# Editing an antibody Fv against a Parcubacteria mRNA interferase

Target, an mRNA interferase from the Parcubacteria group: MPHIESYPKKGDIAWCTLNPIKGHEQSGLRPCVVISGSIFNQKTGTAVVCPITSKDKKDFYFRIVVETLTVKGFIMADQIRTVDWKERVIRIDGSVSVSALQKVYGTLSVLFDTV

Starting Fv: VH: QVQLQESGPGLVAPSQSLSITCTVSGFSLTFYGVNWVRQPPGKGLEWLGMISYDGKTYYNSALKSRLSISKDNSKSQVFLKMNSLHTDDTARYYCAREFPLIMEYWGQGTTVTVSS VL: DIVLTQSPASLSASVGETVTITCRASGNIGLLLAWYQQKQGKSPQLLVYYAKMLADGVPSRFSGSGSGTQYSLKINSLQPDDFGSYYCQHLGPPKTFGGGTKLEIK

Here is the predicted structure of the unmutated complex.
Amino acid sequence: MPHIESYPKKGDIAWCTLNPIKGHEQSGLRPCVVISGSIFNQKTGTAVVCPITSKDKKDFYFRIVVETLTVKGFIMADQIRTVDWKERVIRIDGSVSVSALQKVYGTLSVLFDTV
Amino acid sequence: QVQLQESGPGLVAPSQSLSITCTVSGFSLTFYGVNWVRQPPGKGLEWLGMISYDGKTYYNSALKSRLSISKDNSKSQVFLKMNSLHTDDTARYYCAREFPLIMEYWGQGTTVTVSS
Amino acid sequence: DIVLTQSPASLSASVGETVTITCRASGNIGLLLAWYQQKQGKSPQLLVYYAKMLADGVPSRFSGSGSGTQYSLKINSLQPDDFGSYYCQHLGPPKTFGGGTKLEIK
Repeated sequence: MPHIESYPKKGDIAWCTLNPIKGHEQSGLRPCVVISGSIFNQKTGTAVVCPITSKDKKDFYFRIVVETLTVKGFIMADQIRTVDWKERVIRIDGSVSVSALQKVYGTLSVLFDTV
Repeated sequence: QVQLQESGPGLVAPSQSLSITCTVSGFSLTFYGVNWVRQPPGKGLEWLGMISYDGKTYYNSALKSRLSISKDNSKSQVFLKMNSLHTDDTARYYCAREFPLIMEYWGQGTTVTVSS
Repeated sequence: DIVLTQSPASLSASVGETVTITCRASGNIGLLLAWYQQKQGKSPQLLVYYAKMLADGVPSRFSGSGSGTQYSLKINSLQPDDFGSYYCQHLGPPKTFGGGTKLEIK
């Protein structure tokens, strides 16, 4: 598969191959939002991402909608992952709005119960 | 752009029922829920309830027995119904988009007066 | 349901002053709190969500803080446009509002 040649930037919609090691994850190509900083991504060869899904998730209140020309769904901020972007990111397909990205960070702060 | 517009009866007699329609545009009710909030004249805000994107409803516990919220996704409309009206139900009624748990976009509100 | 006790109920201040409005929750709400501004005759406008995140277009002179049961909204360098009513809200569900704070020009 072709892979991106440059590091993903914060807020990018990255198509990632996500393979479960065990249990709850699905194999396959999924759109994700890059939430880690661009400098971190460049220096480490990794990125922290949140998957985007169109599936209903019962009683989950933190659904952050993304609607672009090519991607529609919910950012699942409670399912963050670190990926090797050279191995896992196939392409970049635009970016989410600053507002959507801020909502992801806000949701993470609630999940971690930080000040 | 994201817009919400409330439409209600204006004047209603006590003991009757209230129906208010929230018409939305610029977003889909299949991705976003809608809240109902009221404000009596000169008083604070009171949350009435919401309908989530998947159709589940949640209500203010004190008003639950009198409220019903429903929607028609294809018409982009959300409906508030309140039974057994009292004069203290006189208020401005707002709808607001739910996302996620916050109310970022509000309608102008519609005033409902409950009077004999 | 969570009860929010908002204080003060009213506040007079001059342009350029810094003010703080507080909101106490009846139980731990885990940063699930928002602040709204309402100018007379207008719909409420979101200022702060998840206790400390500024909504789009809100000037940085507004800030939210707090955790657990104690939360605050701070307005630095008051501008004429900042006078009006302020409400805290537990994000629920069920959602609840504080009683409001009327901020008036001195």

The site spans a target loop carrying Tyr61, Phe62 and Arg63, strands carrying Ile64, Val65 and Phe74, and a helical face that includes Lys103, Gly106 and Val110. VH covers the strands, VL covers much of the helix, and CDR-H3 lies between them.

Numbering is sequential along each chain and follows no antibody scheme. Binder residues are labelled VH or VL, and residues without a chain label are the target's. All structures and binding outcomes here are computed predictions, not assay results. Each mutant is made from and compared with the baseline, the best design so far.

## The CDR3 loops and the target helix

VH E104F replaces a CDR-H3 glutamate that forms a salt bridge with target Lys103. The predicted verdict is reduced binding, and the starting design remains the baseline. The mutant cannot be placed reliably on the target. Phenylalanine has no charge to offer the lysine, so loss of the ion pair is the likely cost.

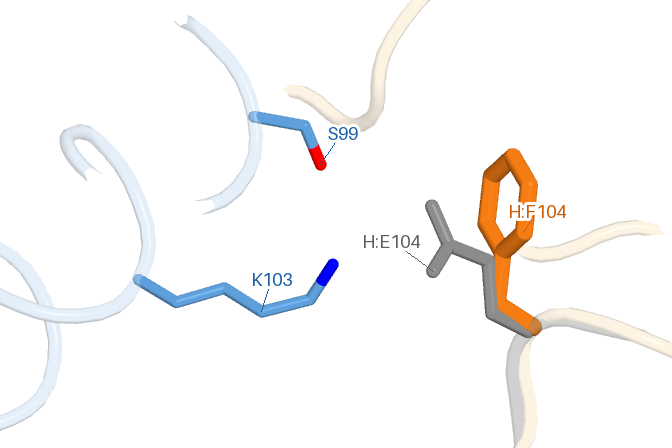
VH E104F is overlaid on the baseline pose, with the old side chain in gray, the new one in orange, and target Ser99 and Lys103 in blue. Here and below, any dashes link polar atoms that lie close in one sampled model; the text follows the consensus of the predictions, so the two can differ.

VL G92K adds a long side chain in CDR-L3, where glycine makes no consistent contact. Carrying it, the binder is predicted to hold the target more strongly, and this mutant becomes the baseline. VL Lys92 rests against target Tyr61, while VH Tyr53 loses its contact with Asp56 and VH Phe99 its contact with Arg63. Lysine's methylene groups and charged tip both suit an aromatic neighbor, which may outweigh those losses.

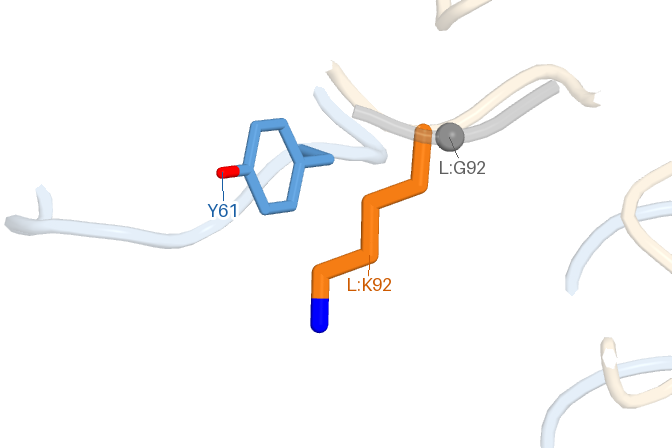
VL G92K is shown beside target Tyr61.

VL L31R + Y49L changes a CDR-L1 leucine touching target Val110 and a framework tyrosine lying against Lys103. With both in place, the binder is expected to bind far worse, so neither is kept. No dependable complex emerges. Arginine may be a poor neighbor for valine, or leucine a poor substitute for the ring beside the lysine, but the two effects cannot be separated.

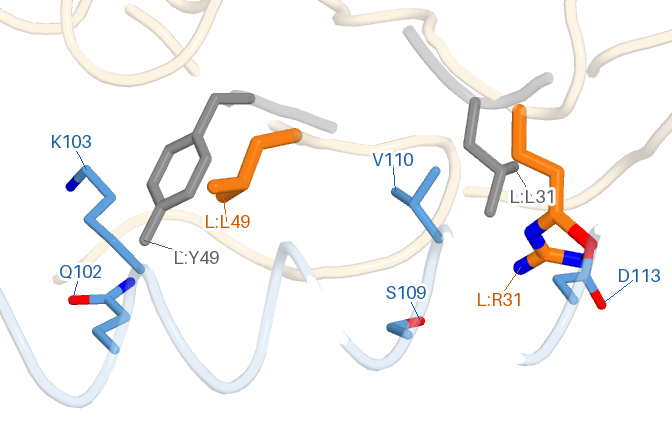
VL L31R + Y49L is shown with target Gln102, Lys103, Ser109, Val110 and Asp113.

## The VH loops over the target loop and strands

VH Y32L + P100K alters a CDR-H1 tyrosine touching target Val65 and a CDR-H3 proline touching Phe62, Arg63 and Lys103. The computed verdict is greatly reduced binding, and the baseline stands. The mutant's position on the target is uncertain. A new positive charge near Arg63 and Lys103 could be repelled, though losing the ring over Val65 could also contribute.

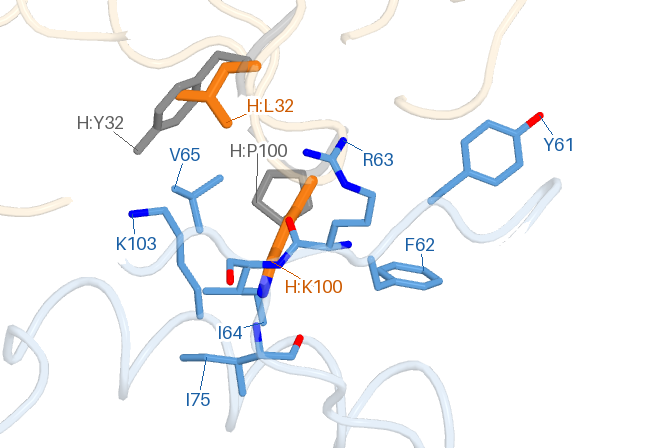
VH Y32L + P100K is overlaid on the baseline pose, near target Phe62, Arg63, Val65 and Lys103.

VH D54L replaces a CDR-H2 aspartate that sits close to another negative charge, target Asp56. Carrying the leucine, the binder forms a far weaker predicted interaction, and the edit is dropped. There is no trustworthy bound structure, and the baseline contacts do not explain the loss, since removing a like charge would ordinarily help. Aspartate may support the loop's shape, or leucine may be ill suited to such polar surroundings.

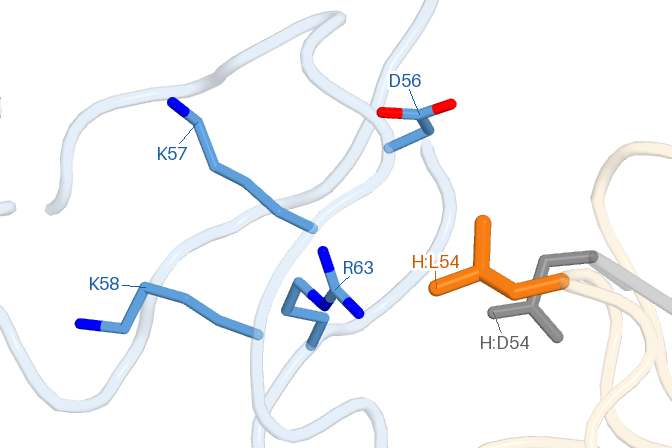
VH D54L is shown with target Asp56, Lys57, Lys58 and Arg63.

VH Y32F + F99N removes the hydroxyl from the tyrosine on target Val65 and replaces a CDR-H3 phenylalanine touching Ile64, Val65 and Lys103. With this pair in place, the binder is expected to bind better, and both edits enter the baseline. VH Phe32 still touches Val65. VH Asn99 touches it too, hydrogen-bonds to the backbone of Arg63 and Val65, and uses its own backbone to bond with Lys103.

Elsewhere, VH Pro100 gains contact with Ile64, while VH Phe31 leaves Glu67 and VL Pro93 leaves Tyr61. An amide can satisfy exposed backbone groups that a phenyl ring can only cover. That may explain the gain, although this mutant alone cannot assign it to either edit.

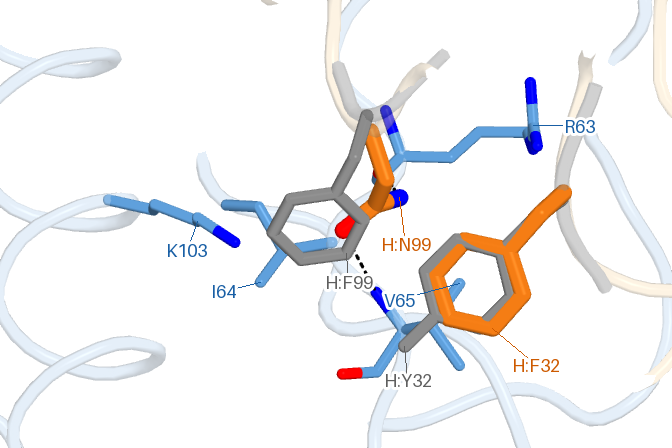
VH Y32F + F99N is shown with target Arg63, Ile64, Val65 and Lys103.

## CDR-L2 and CDR-H3 at the middle of the site

VL Y50L replaces a CDR-L2 tyrosine that touches target Phe62, Gly106, Thr107 and Val110. The modelled verdict is sharply reduced binding, so the tyrosine stays. The prediction settles on no reliable arrangement. Because Gly106 has no side chain, the helix probably offers a shallow surface where a broad ring can lie and still reach Phe62, a span leucine may not cover.

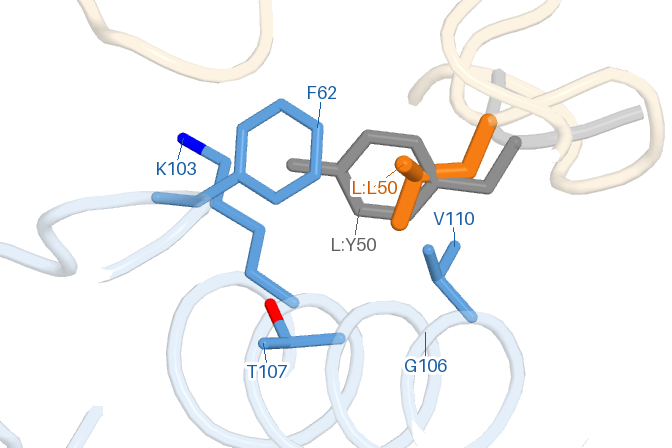
VL Y50L is shown with target Phe62, Gly106, Thr107 and Val110.

VH N99F restores phenylalanine in place of the asparagine bonded to the target backbone at Arg63 and Val65, leaving VH Phe32 as it is. Carrying this reversion, the binder has a far weaker computed interaction, and the baseline keeps asparagine. The ring again touches Ile64, Val65 and Lys103, but the hydrogen bonds disappear. So do the contacts of VH Pro100 with Ile64, VL Leu31 with Asp113 and VL Met53 with Gln102. This isolates VH position 99 and points to asparagine as the main source of the earlier gain.

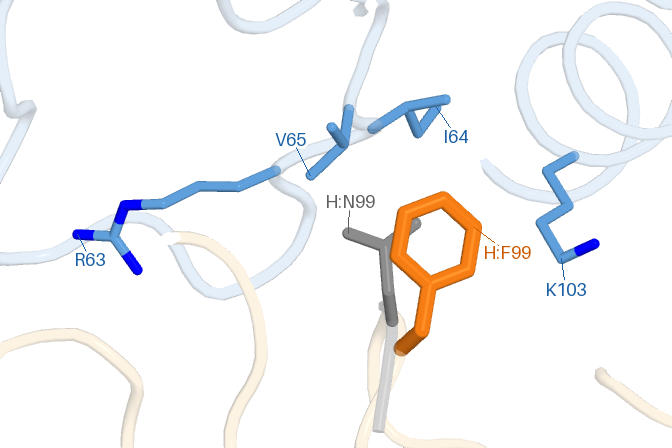
VH N99F is shown with target Arg63, Ile64, Val65 and Lys103.

VH F31Y + N99L adds a hydroxyl to the CDR-H1 ring on target Val65 and Phe74, and swaps the backbone-bonding asparagine for leucine. With these edits in place, the binder is predicted to bind far worse, and both are discarded. VH Tyr31 keeps the old contacts and adds Lys72, while VH Leu99 lies against Arg63, Ile64 and Val65 without hydrogen bonds. Leucine is close to asparagine in size, which suggests that polarity is what is missing, though the tyrosine may share the blame.

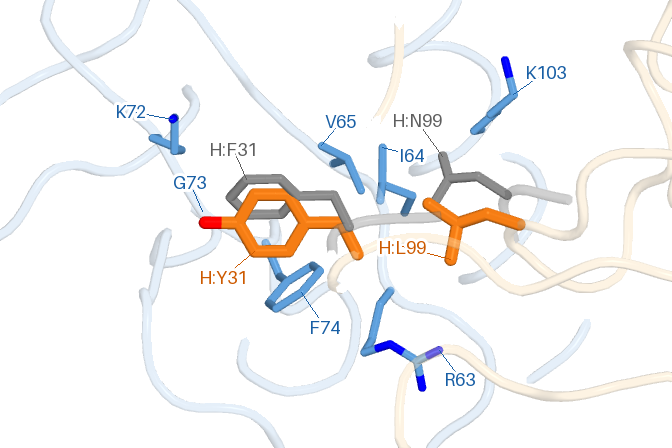
VH F31Y + N99L is shown with target Arg63, Ile64, Val65, Lys72 and Phe74.

VH P100S replaces the CDR-H3 proline that now touches target Phe62, Arg63, Ile64 and Lys103. The predicted verdict is improved binding, and serine joins the baseline. VH Ser100 retains only the contacts with Phe62 and Ile64, but VH Phe31 reaches Lys72 and Gly73, and VH Ile102 meets Lys103. Releasing proline's backbone constraint may let neighboring residues settle, without the bulk and charge of the lysine tried earlier.

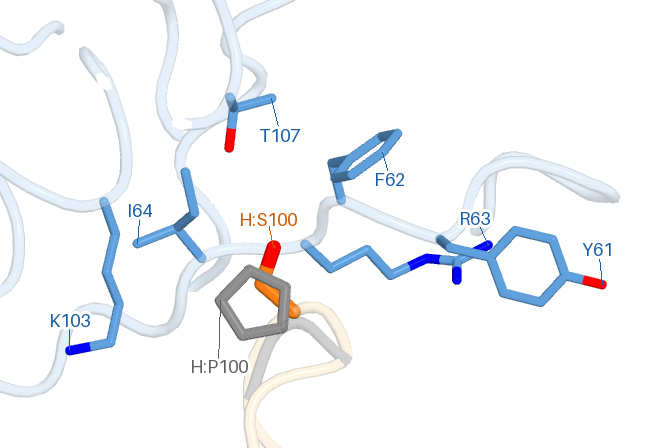
VH P100S is shown with target Phe62, Arg63, Ile64 and Lys103.

## The rim, the aromatic loop and the helix

VH S28G + VL Y49D changes a CDR-H1 serine that grazes target Glu67 and the framework tyrosine against Lys103. Carrying both, the binder forms a weaker modelled interaction, and the baseline is unchanged. Neither new residue holds a lasting contact. VH Ile102 also loses Lys103, VL Tyr50 loses Thr107, and VL Met53 loses Gln102. Aspartate may be too short to reach the lysine from here despite its complementary charge, but an effect of the glycine cannot be excluded.

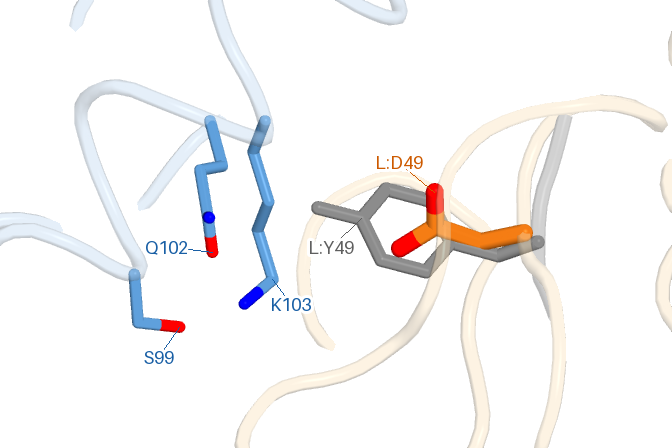
VL Y49D is shown with target Ser99, Gln102 and Lys103.

VH L101P replaces the CDR-H3 leucine nestled against target Tyr61 and Phe62. With proline in place, the binder is expected to bind much worse, so leucine is retained. VH Pro101 touches only Tyr61. VH Asn99 loses both its packing and its hydrogen bond with Val65, and VH Ser100 parts from Ile64. Proline probably distorts the loop as well as shortening its hydrophobic reach.

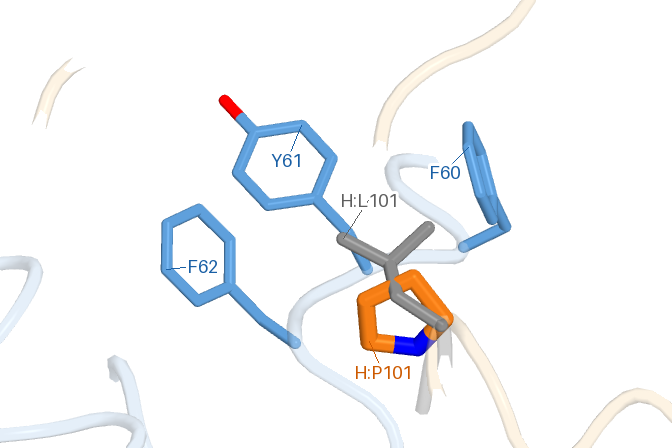
VH L101P is shown with target Phe60, Tyr61 and Phe62.

VL Y50G removes the side chain spanning target Phe62, Gly106, Thr107 and Val110. The computed verdict is a large drop in binding, and the edit is set aside. The bound geometry is unresolved. Taken with the leucine mutant, this suggests that the position needs a broad side chain, although neither mutant separates the role of the ring from that of its hydroxyl.

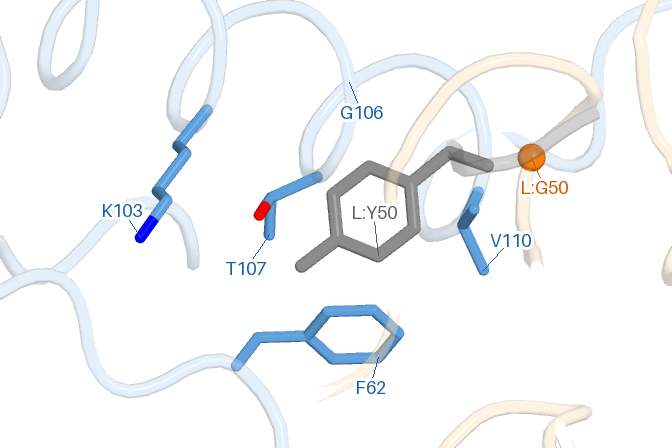
VL Y50G is shown with target Phe62, Gly106, Thr107 and Val110.

VL L54S changes a CDR-L2 leucine that only brushes target Gln102. Carrying serine, the binder forms a predicted interaction that roughly matches the baseline's, and the edit is not carried forward. VL Ser54 makes the same glancing contact, so this side chain probably contributes little to the interface.

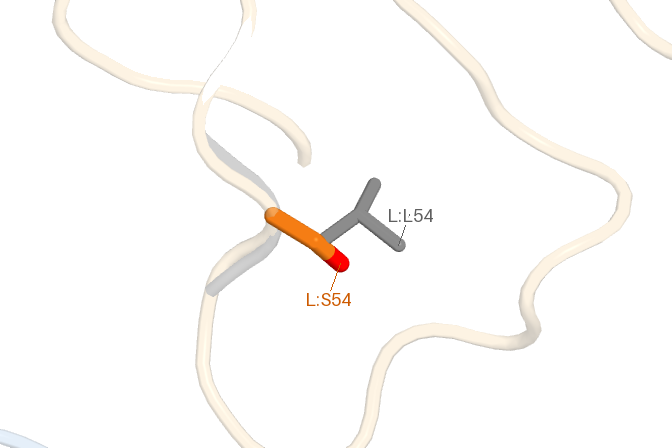
VL L54S is shown with no target residue near enough to draw.

VH N99E puts a negative charge where asparagine currently hydrogen-bonds to the backbone of target Val65 and touches Val65 and Lys103. With glutamate in place, the binder is expected to bind better, and this mutant becomes the baseline. VH Glu99 keeps the backbone bond, lies against Ile64, Val65 and Lys103, and forms a salt bridge with Lys103.

Meanwhile, VH Arg97 brings a like charge close to that lysine, VH Phe31 loses Gly73, and VH Ser100 loses Ile64. Glutamate seems to offset these costs by adding an ion pair while preserving the hydrogen bonding that phenylalanine and leucine lack.

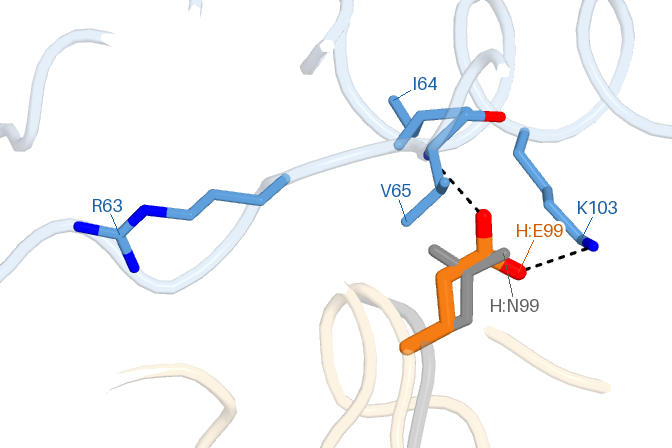
VH N99E is shown with target Arg63, Ile64, Val65 and Lys103.

## The whole interface

The best design carries VH Y32F + F99E + P100S and VL G92K relative to the start. It is predicted to bind far better than the starting Fv, and its interface is modelled with confidence.

Final Fv: VH: QVQLQESGPGLVAPSQSLSITCTVSGFSLTFFGVNWVRQPPGKGLEWLGMISYDGKTYYNSALKSRLSISKDNSKSQVFLKMNSLHTDDTARYYCAREESLIMEYWGQGTTVTVSS VL: DIVLTQSPASLSASVGETVTITCRASGNIGLLLAWYQQKQGKSPQLLVYYAKMLADGVPSRFSGSGSGTQYSLKINSLQPDDFGSYYCQHLKPPKTFGGGTKLEIK

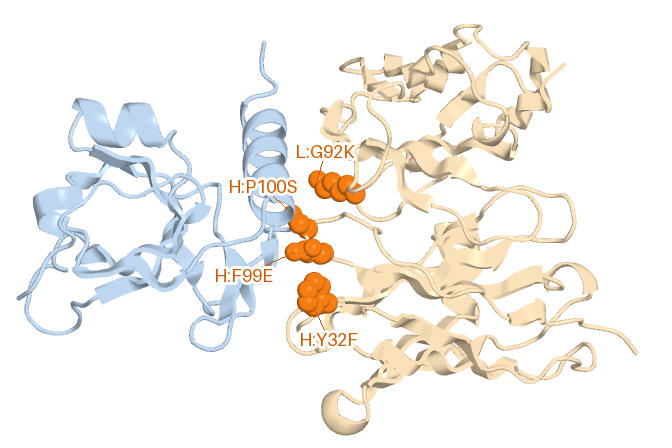
The final complex is shown with the target in pale blue, the binder in pale orange, and side chains that differ from the start as orange spheres.

The predictions favor a polar center surrounded by aromatic and aliphatic packing. VH position 99 does best with a side chain that hydrogen-bonds to the backbone of target Val65, especially glutamate, which also pairs with Lys103. That lysine is further served by the charge of VH Glu104 and the ring of VL Tyr49. Next door in CDR-H3, serine is preferred to proline at VH position 100.

Around this center, the predictions favor VL Tyr50 spanning Phe62 and the helix, VH Leu101 against Tyr61 and Phe62, and VL Lys92 beside Tyr61. Aromatic residues at VH positions 31 and 32 cover Val65, though neither is tested alone.

The predictions argue against hydrophobic replacements at VH positions 54, 99 and 104, proline at VH position 101, and smaller side chains at VL position 50. Positive charges at VH position 100 or VL position 31, and loss of VL Tyr49, also look unfavorable, but that evidence comes only from paired edits.